# Minibinder variants against a Bacteroidales TonB C-terminal domain-containing protein

The target, a TonB C-terminal domain-containing protein from Bacteroidales: MTTRHAVLCRLLMPALFAGSGYMISATAQNRVIYYRSQSRMTVSIQETSAYLPESVDEQPRFPGGEGAMIQFINNERRYPRSAYENAIEGRVLCSFIVEPDGKITNVEVVRGVDESLDREAMRVIQNMPRWEPGNIGGDKVAVYCLLPIPFRL

The starting 71-residue minibinder: MVTVRFRFKGRIYEFEAEVGRRVVVIDAYGQPISEELIRKILRYYADRRAKTVVFLTLEGGARVFNFTRSD

Modelled complex:
């Protein structure tokens, strides 16, 4: 599976010879920032941090591995009627965080295909069981993940 | 993937990004990005009613900013 992260992070990092361990963000921190937009609406901003997959020693894993994940997606995914009738296909790129306890949080559609497919992709990810979390040196950490959900007729 | 540009303190900063309807993911992996520039970018996308902005950074990992709007 090729993720957006893998593509974006394929550039060499010659300044980081030793690898992991240089991240300043020690833990995920929630910070609420209030800010007024031009539209006179109050906007609250919450920050969460997570490691990138290439920065951890062991990646988060769907229980049973990638094969089990693919099987879950195939079994759980339902093709929306409107998209089916209009022959709409594609891959919905989603992001989420696998927390240190394996919960999936922050499920978002990063690049959509169609409103109904996007909604279904989010539902599939939200219904996943807890994952095995990523770790650095055996310490469980939050990891930001990208996952395409395919829709093919 | 598109390139997004921000003028800040007399310089133009360019980032590769995924710019969706509600979510923006900005690749800042190889570029130091100041907190002031982050706030400018966050304000820009808040005005465009984004739900989430993510910065992919080398030192800070994925910095995920979720917007909640209330009136």

The site is mostly β-structure. The binder's fifth strand pairs with the target strand running from Thr42 to Ala50, its helix lies against target Tyr35, and its middle strands reach target Glu108, Val110 and Tyr144. All structures and binding outcomes here are computed, not measured. Each candidate is compared with the parent sequence, meaning the best design so far.

## 1. Asp47 to Tyr

With Asp47 mutated to Tyr, the predicted hold on the target stays about the same. In the binder's helix, Asp47 hydrogen-bonds to the backbone of target Gln38, whereas Tyr only grazes target Ser37 in a shifted pose. That bond seems dispensable, but the parent sequence stays.

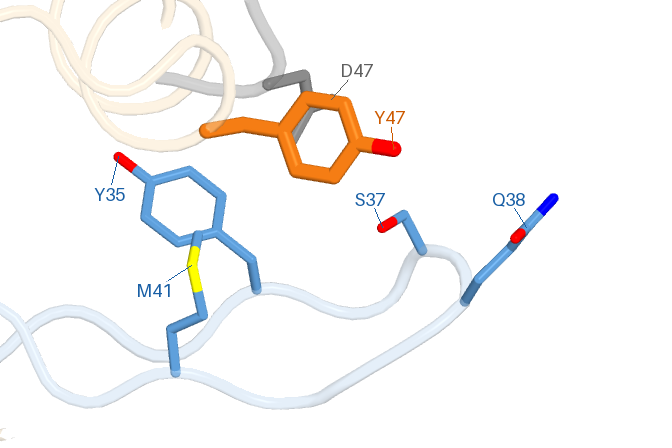
Asp47 to Tyr, with the old side chain gray, the new one orange, and target Tyr35, Ser37 and Gln38 blue. Throughout, dashed lines are the polar contacts of just the one model drawn; the text counts only contacts that most of the models share.

## 2. Ala62 to Tyr

Given Ala62 to Tyr, we expect greatly diminished binding. This fifth-strand Ala pairs with the backbone of target Ala50 and rests against target Tyr144. The mutant cannot be placed reliably, so crowding by the ring is only an inference.

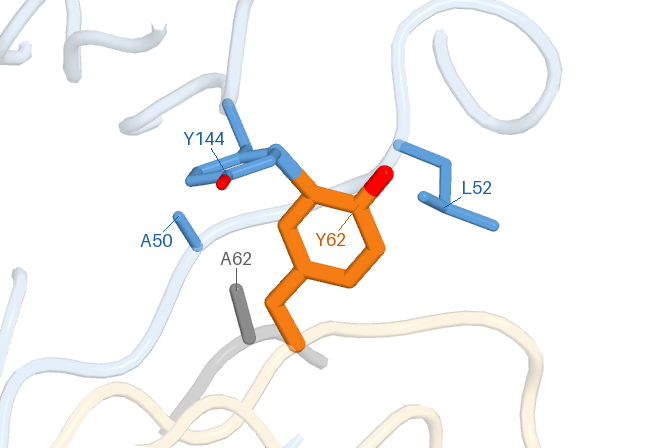
Ala62 to Tyr, with target Ala50, Leu52 and Tyr144.

## 3. Asp47 to Thr and Val64 to His

With Asp47 to Thr and Val64 to His, the modelled hold loosens. Thr47 leaves target Gln38 for Tyr35. On the fifth strand, His64 stays paired with target Thr48 and reaches Asn106 and Glu108, but gives up Tyr144. Losing that hydrophobic contact may matter, though the two mutations are not separated.

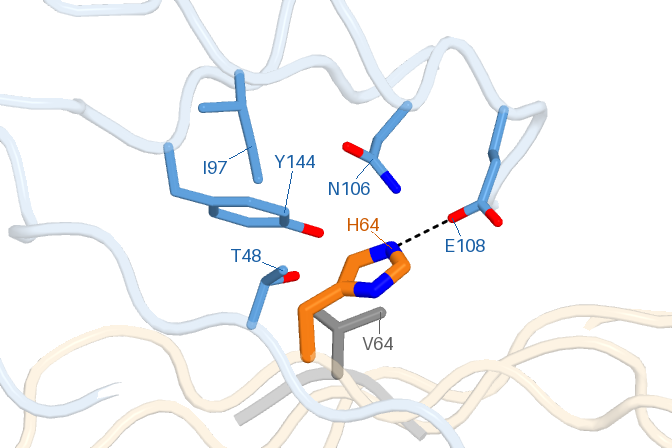
Val64 to His, with target Thr48, Asn106, Glu108 and Tyr144.

## 4. Arg21 to Tyr

The Arg21 to Tyr variant is predicted to bind much like the parent sequence. The pose shifts, but neither side chain at this loop position keeps a contact with the target. Arg stays.

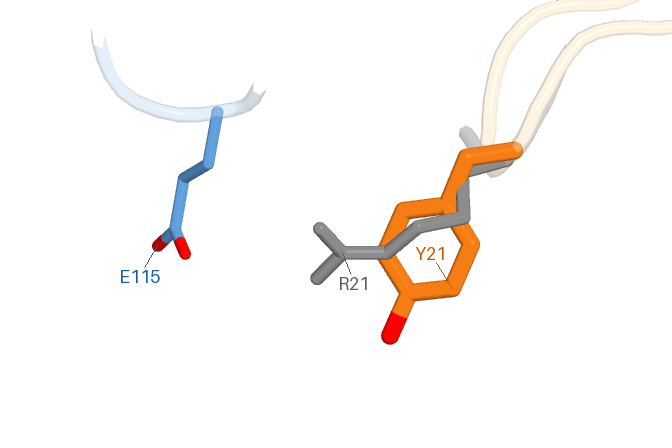
Arg21 to Tyr, with target Glu115.

## 5. Val64 to Tyr

Introducing Val64 to Tyr sharply lowers predicted affinity. Tyr retains target Thr48 and Tyr144 and adds hydrogen bonds to Glu108 and the Asn106 backbone, so the contacts do not explain the loss. Taken with His64, it suggests that a compact, β-branched residue suits this strand position better than a polar ring.

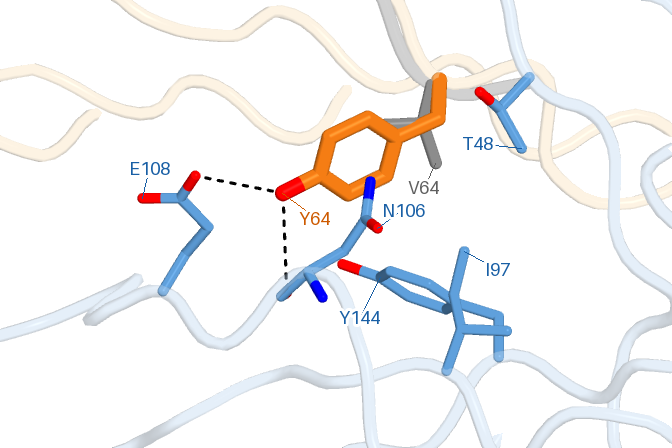
Val64 to Tyr, with target Thr48, Asn106, Glu108 and Tyr144.

## 6. Thr52 to Gln

Thr52 to Gln improves computed binding. On the fourth strand, Thr hydrogen-bonds to target Glu108, while Gln only brushes target Ser95, Asn106 and Glu108. Binder Asn66, however, gains a hydrogen bond to target Asn106, so the benefit may be indirect. This candidate becomes the parent sequence.

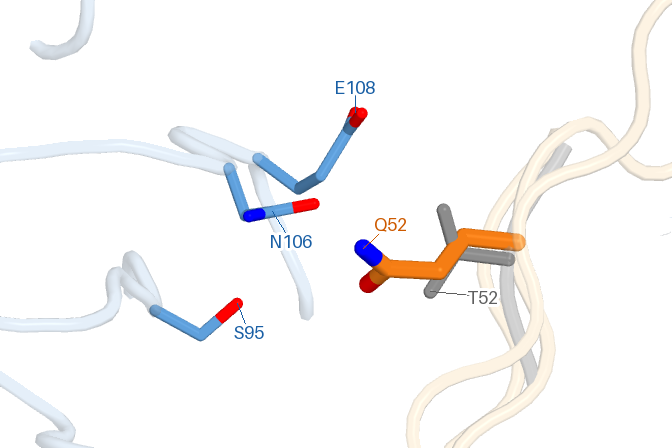
Thr52 to Gln, with target Ser95, Asn106 and Glu108.

## 7. Arg69 to Tyr

Once Arg69 is mutated to Tyr, the binder's hold is expected to tighten. Near the end of the fifth strand, Arg lies against target Val43, whereas Tyr covers both Val43 and Met41. An aromatic ring plausibly suits this hydrophobic pair better than a charged chain. Tyr69 is carried forward.

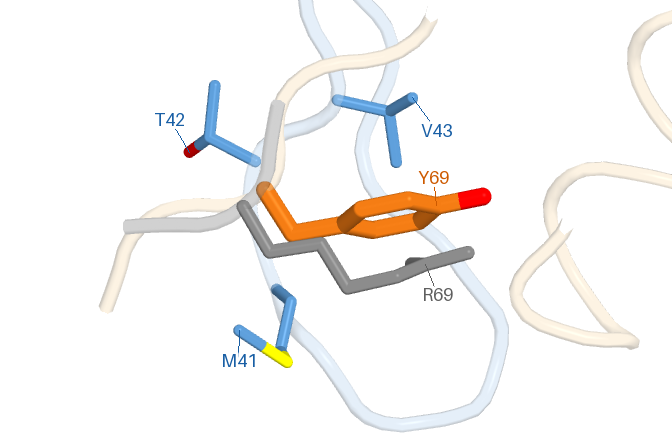
Arg69 to Tyr, with target Met41, Thr42 and Val43.

## 8. Gly61 to Lys

Given Gly61 to Lys, expected binding is essentially unaltered. Gly makes little contact at the start of the fifth strand, while Lys leans on target Tyr51. The pose shifts, and target Leu52 exchanges binder Tyr29 for Leu56 and the Gly60 backbone. These changes may offset one another, and Gly stays.

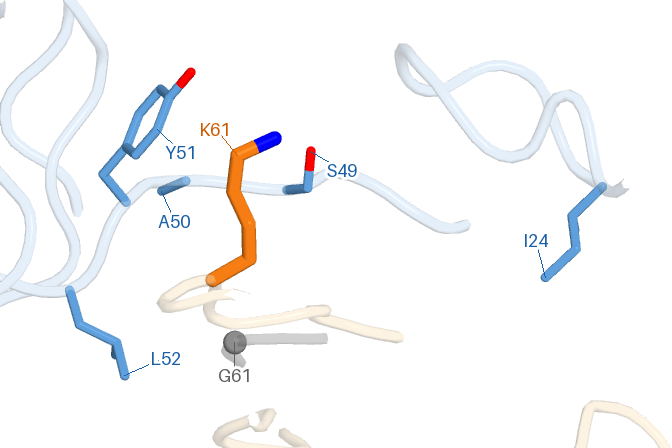
Gly61 to Lys, with target Ala50, Tyr51 and Leu52.

## 9. Gln52 to Leu

With Gln52 to Leu, the predicted hold loosens greatly. Light polar contacts give way to a hydrocarbon pressed against target Glu108, probably a poor neighbor for a carboxylate. Binder Val64 also loses target Tyr144, and binder Tyr29 loses target Leu52.

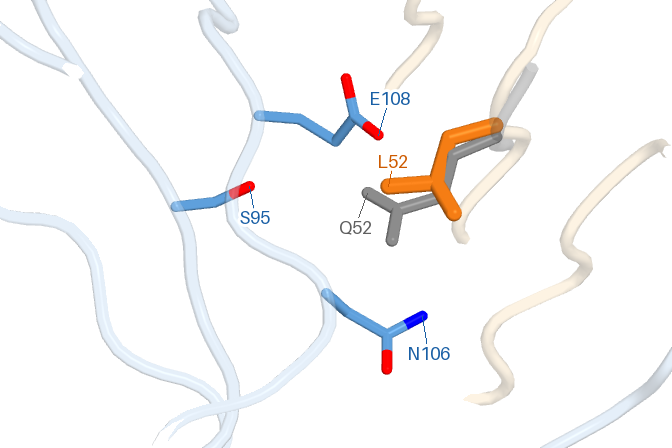
Gln52 to Leu, with target Ser95, Asn106 and Glu108.

## 10. Gly61 to Arg

The Gly61 to Arg variant is modelled as roughly equivalent to the parent sequence. Unlike Gly, Arg lies firmly against target Ile24 and Tyr51 and hydrogen-bonds to Ser49, Tyr51 and the Ala50 backbone. The cost of ordering and desolvating it may cancel those gains, and it is not kept.

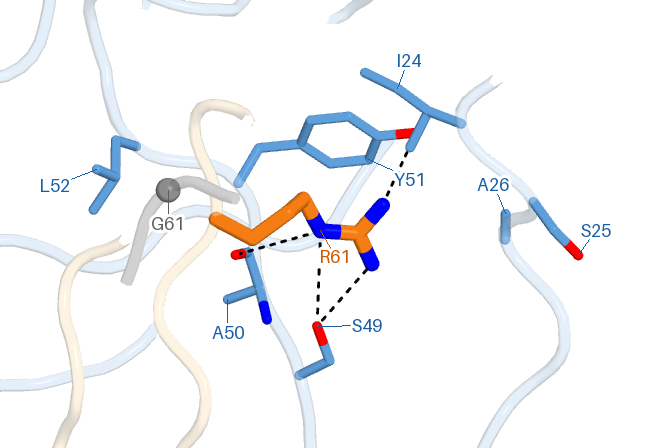
Gly61 to Arg, with target Ile24, Ser49, Ala50 and Tyr51.

## 11. Gly61 to Trp and Ala62 to Trp

Introducing Gly61 to Trp and Ala62 to Trp lowers computed affinity steeply. Trp61 meets target Ala26, Ala50 and Tyr51. Trp62 keeps Ala's contacts and adds target Leu52 and Leu146, while binder Leu56 loses target Tyr144. Since position 61 tolerates Lys and Arg but position 62 fares badly with Tyr, bulk at 62 is the likelier cause, though neither Trp is tested alone.

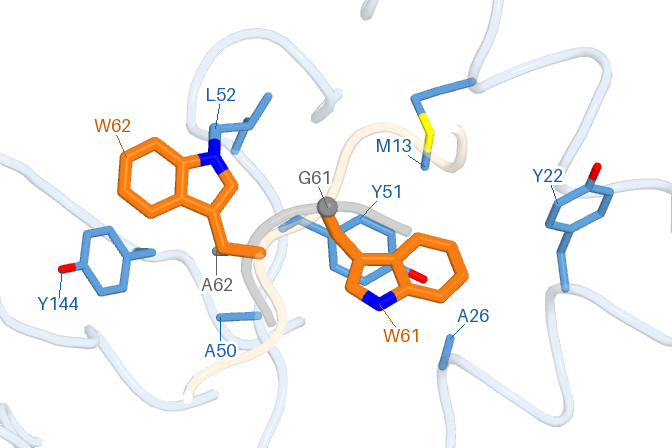
Gly61 to Trp and Ala62 to Trp, with target Ala50, Tyr51, Leu52 and Tyr144.

## 12. Gly20 to His and Tyr29 to Thr

Together, Gly20 to His and Tyr29 to Thr improve predicted binding. On the second strand, Gly20 scarcely reaches target Val110, but His lies along Val109 through Gly112 and hydrogen-bonds to Asp118 and the Gly112 backbone. In a binder loop, Thr29 largely releases target Leu52, which binder Leu56 and Gly60 take up. His20 looks the larger contributor, but no candidate isolates it. Both mutations enter the parent sequence.

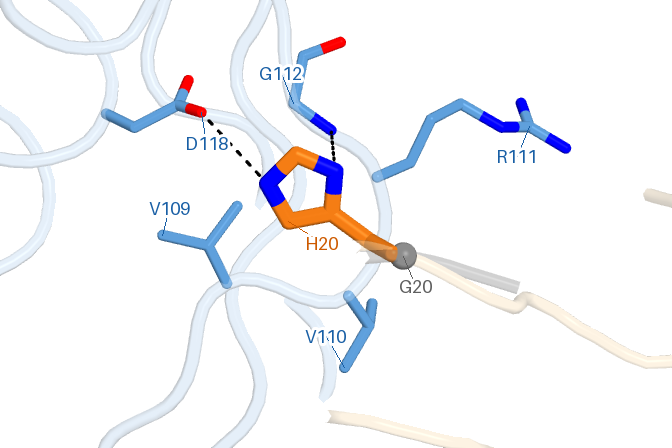
Gly20 to His, with target Val109, Val110, Arg111, Gly112 and Asp118.

## 13. His20 to Arg and Val25 to Leu

When His20 to Arg and Val25 to Leu are present, the hold is predicted to loosen. Arg20 forms a salt bridge with target Asp118 but loses Gly112. On the third strand, Leu25 extends beyond target Val110 to Tyr144 and Leu146. The lost hydrogen bond to the backbone, the added bulk, or both could be responsible.

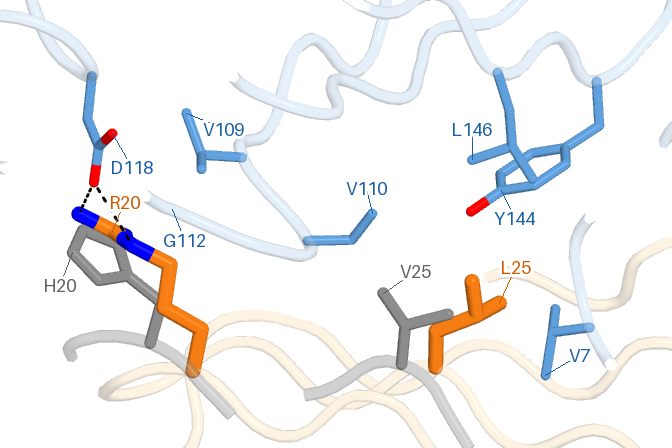
His20 to Arg and Val25 to Leu, with target Val110, Gly112, Asp118, Tyr144 and Leu146.

## 14. Lys51 to Asn

Given Lys51 to Asn, we expect diminished binding. This loop Lys forms a salt bridge with target Glu108, whereas the shorter, neutral Asn makes no lasting contact. The charge pair probably matters, although binder Glu18 also loses its packing against target Val110 and Arg111.

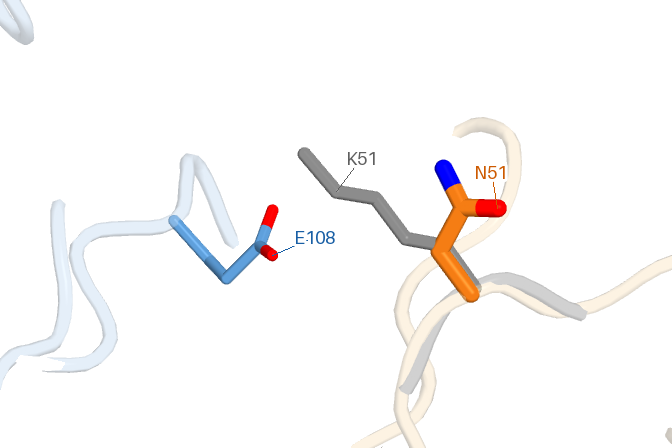
Lys51 to Asn, with target Glu108.

## 15. Phe67 to Asp

With Phe67 to Asp, the modelled hold weakens drastically. From the fifth strand, Phe covers target Val43 and Ile45, while Asp merely skims Ser44 and Ile45. The pose shifts, and binder Glu18 loses its salt bridge to target Arg111. A small carboxylate appears a poor substitute on this hydrophobic surface.

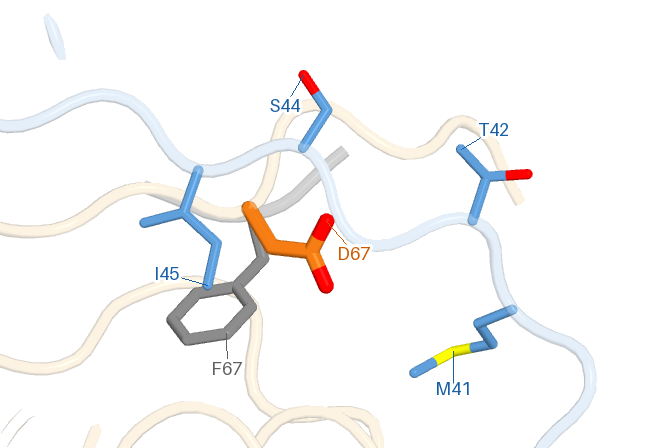
Phe67 to Asp, with the old binder laid onto the new pose and target Ser44 and Ile45 shown.

## 16. Gln52 to Asp

The Gln52 to Asp variant is predicted to be a severely compromised binder. Where Gln makes only glancing contacts, Asp sets a negative charge against target Glu108, and the pose moves. Repulsion is the likely reason; together with Leu52, this argues for a neutral polar residue here.

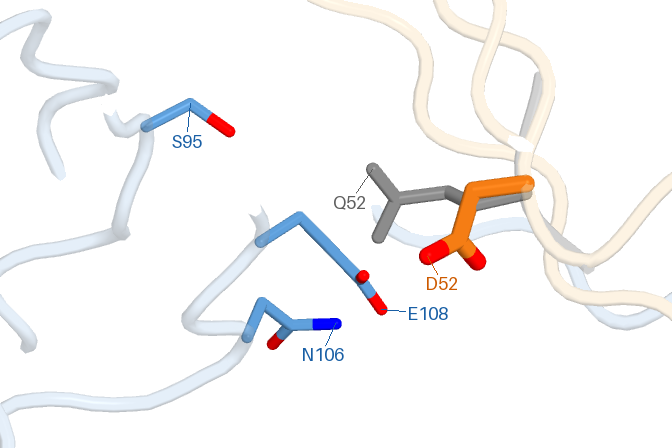
Gln52 to Asp, with target Ser95, Asn106 and Glu108.

## 17. Gly61 to Thr

Introducing Gly61 to Thr leaves computed affinity about where it was. Like Gly, Thr only brushes target Ala50, Tyr51 and Leu52, consistent with a tolerant position. The parent sequence stays.

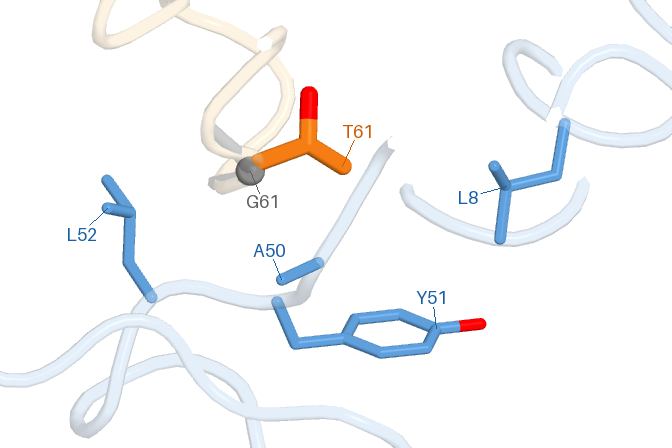
Gly61 to Thr, with the old binder laid onto the new pose and target Ala50, Tyr51 and Leu52 shown.

## What the predictions favor

The best design carries Gly20 to His, Tyr29 to Thr, Thr52 to Gln and Arg69 to Tyr. Its predicted binding is far better than the start's, and its interface is modelled with confidence.

Its sequence: MVTVRFRFKGRIYEFEAEVHRRVVVIDATGQPISEELIRKILRYYADRRAKQVVFLTLEGGARVFNFTYSD

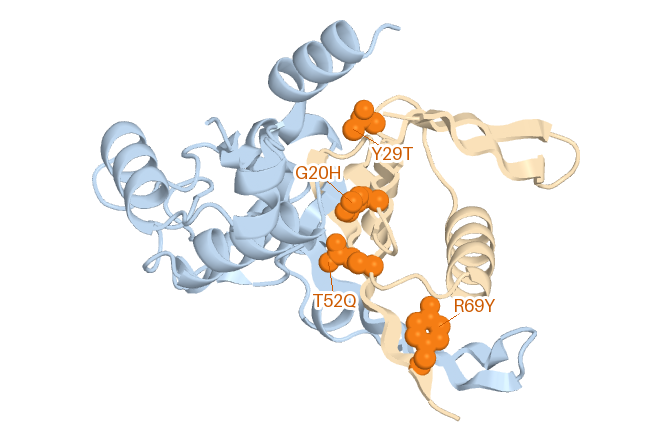
The final complex, with the target pale blue, the binder pale orange, and side chains that differ from the start as orange spheres.

The predictions favor a binder strand, residues 60 to 70, paired along target Thr42 to Leu52. Near target Tyr144, it does best with compact hydrophobic side chains, Ala62 and Val64. Over target Met41, Val43 and Ile45, it does best with aromatic ones, Phe67 and Tyr69. Around target Glu108, the preference is for a positive binder Lys51 and a neutral polar Gln52. Binder His20, reaching target Gly112 and Asp118, is favored in combination with Thr29.

The single mutations tried at binder positions 21, 47 and 61 make little predicted difference, even when they add contacts. In the binder, the predictions argue against rings at 62 or 64, an acidic or hydrophobic residue at 52, an acid at 67, and removing the charge at 51.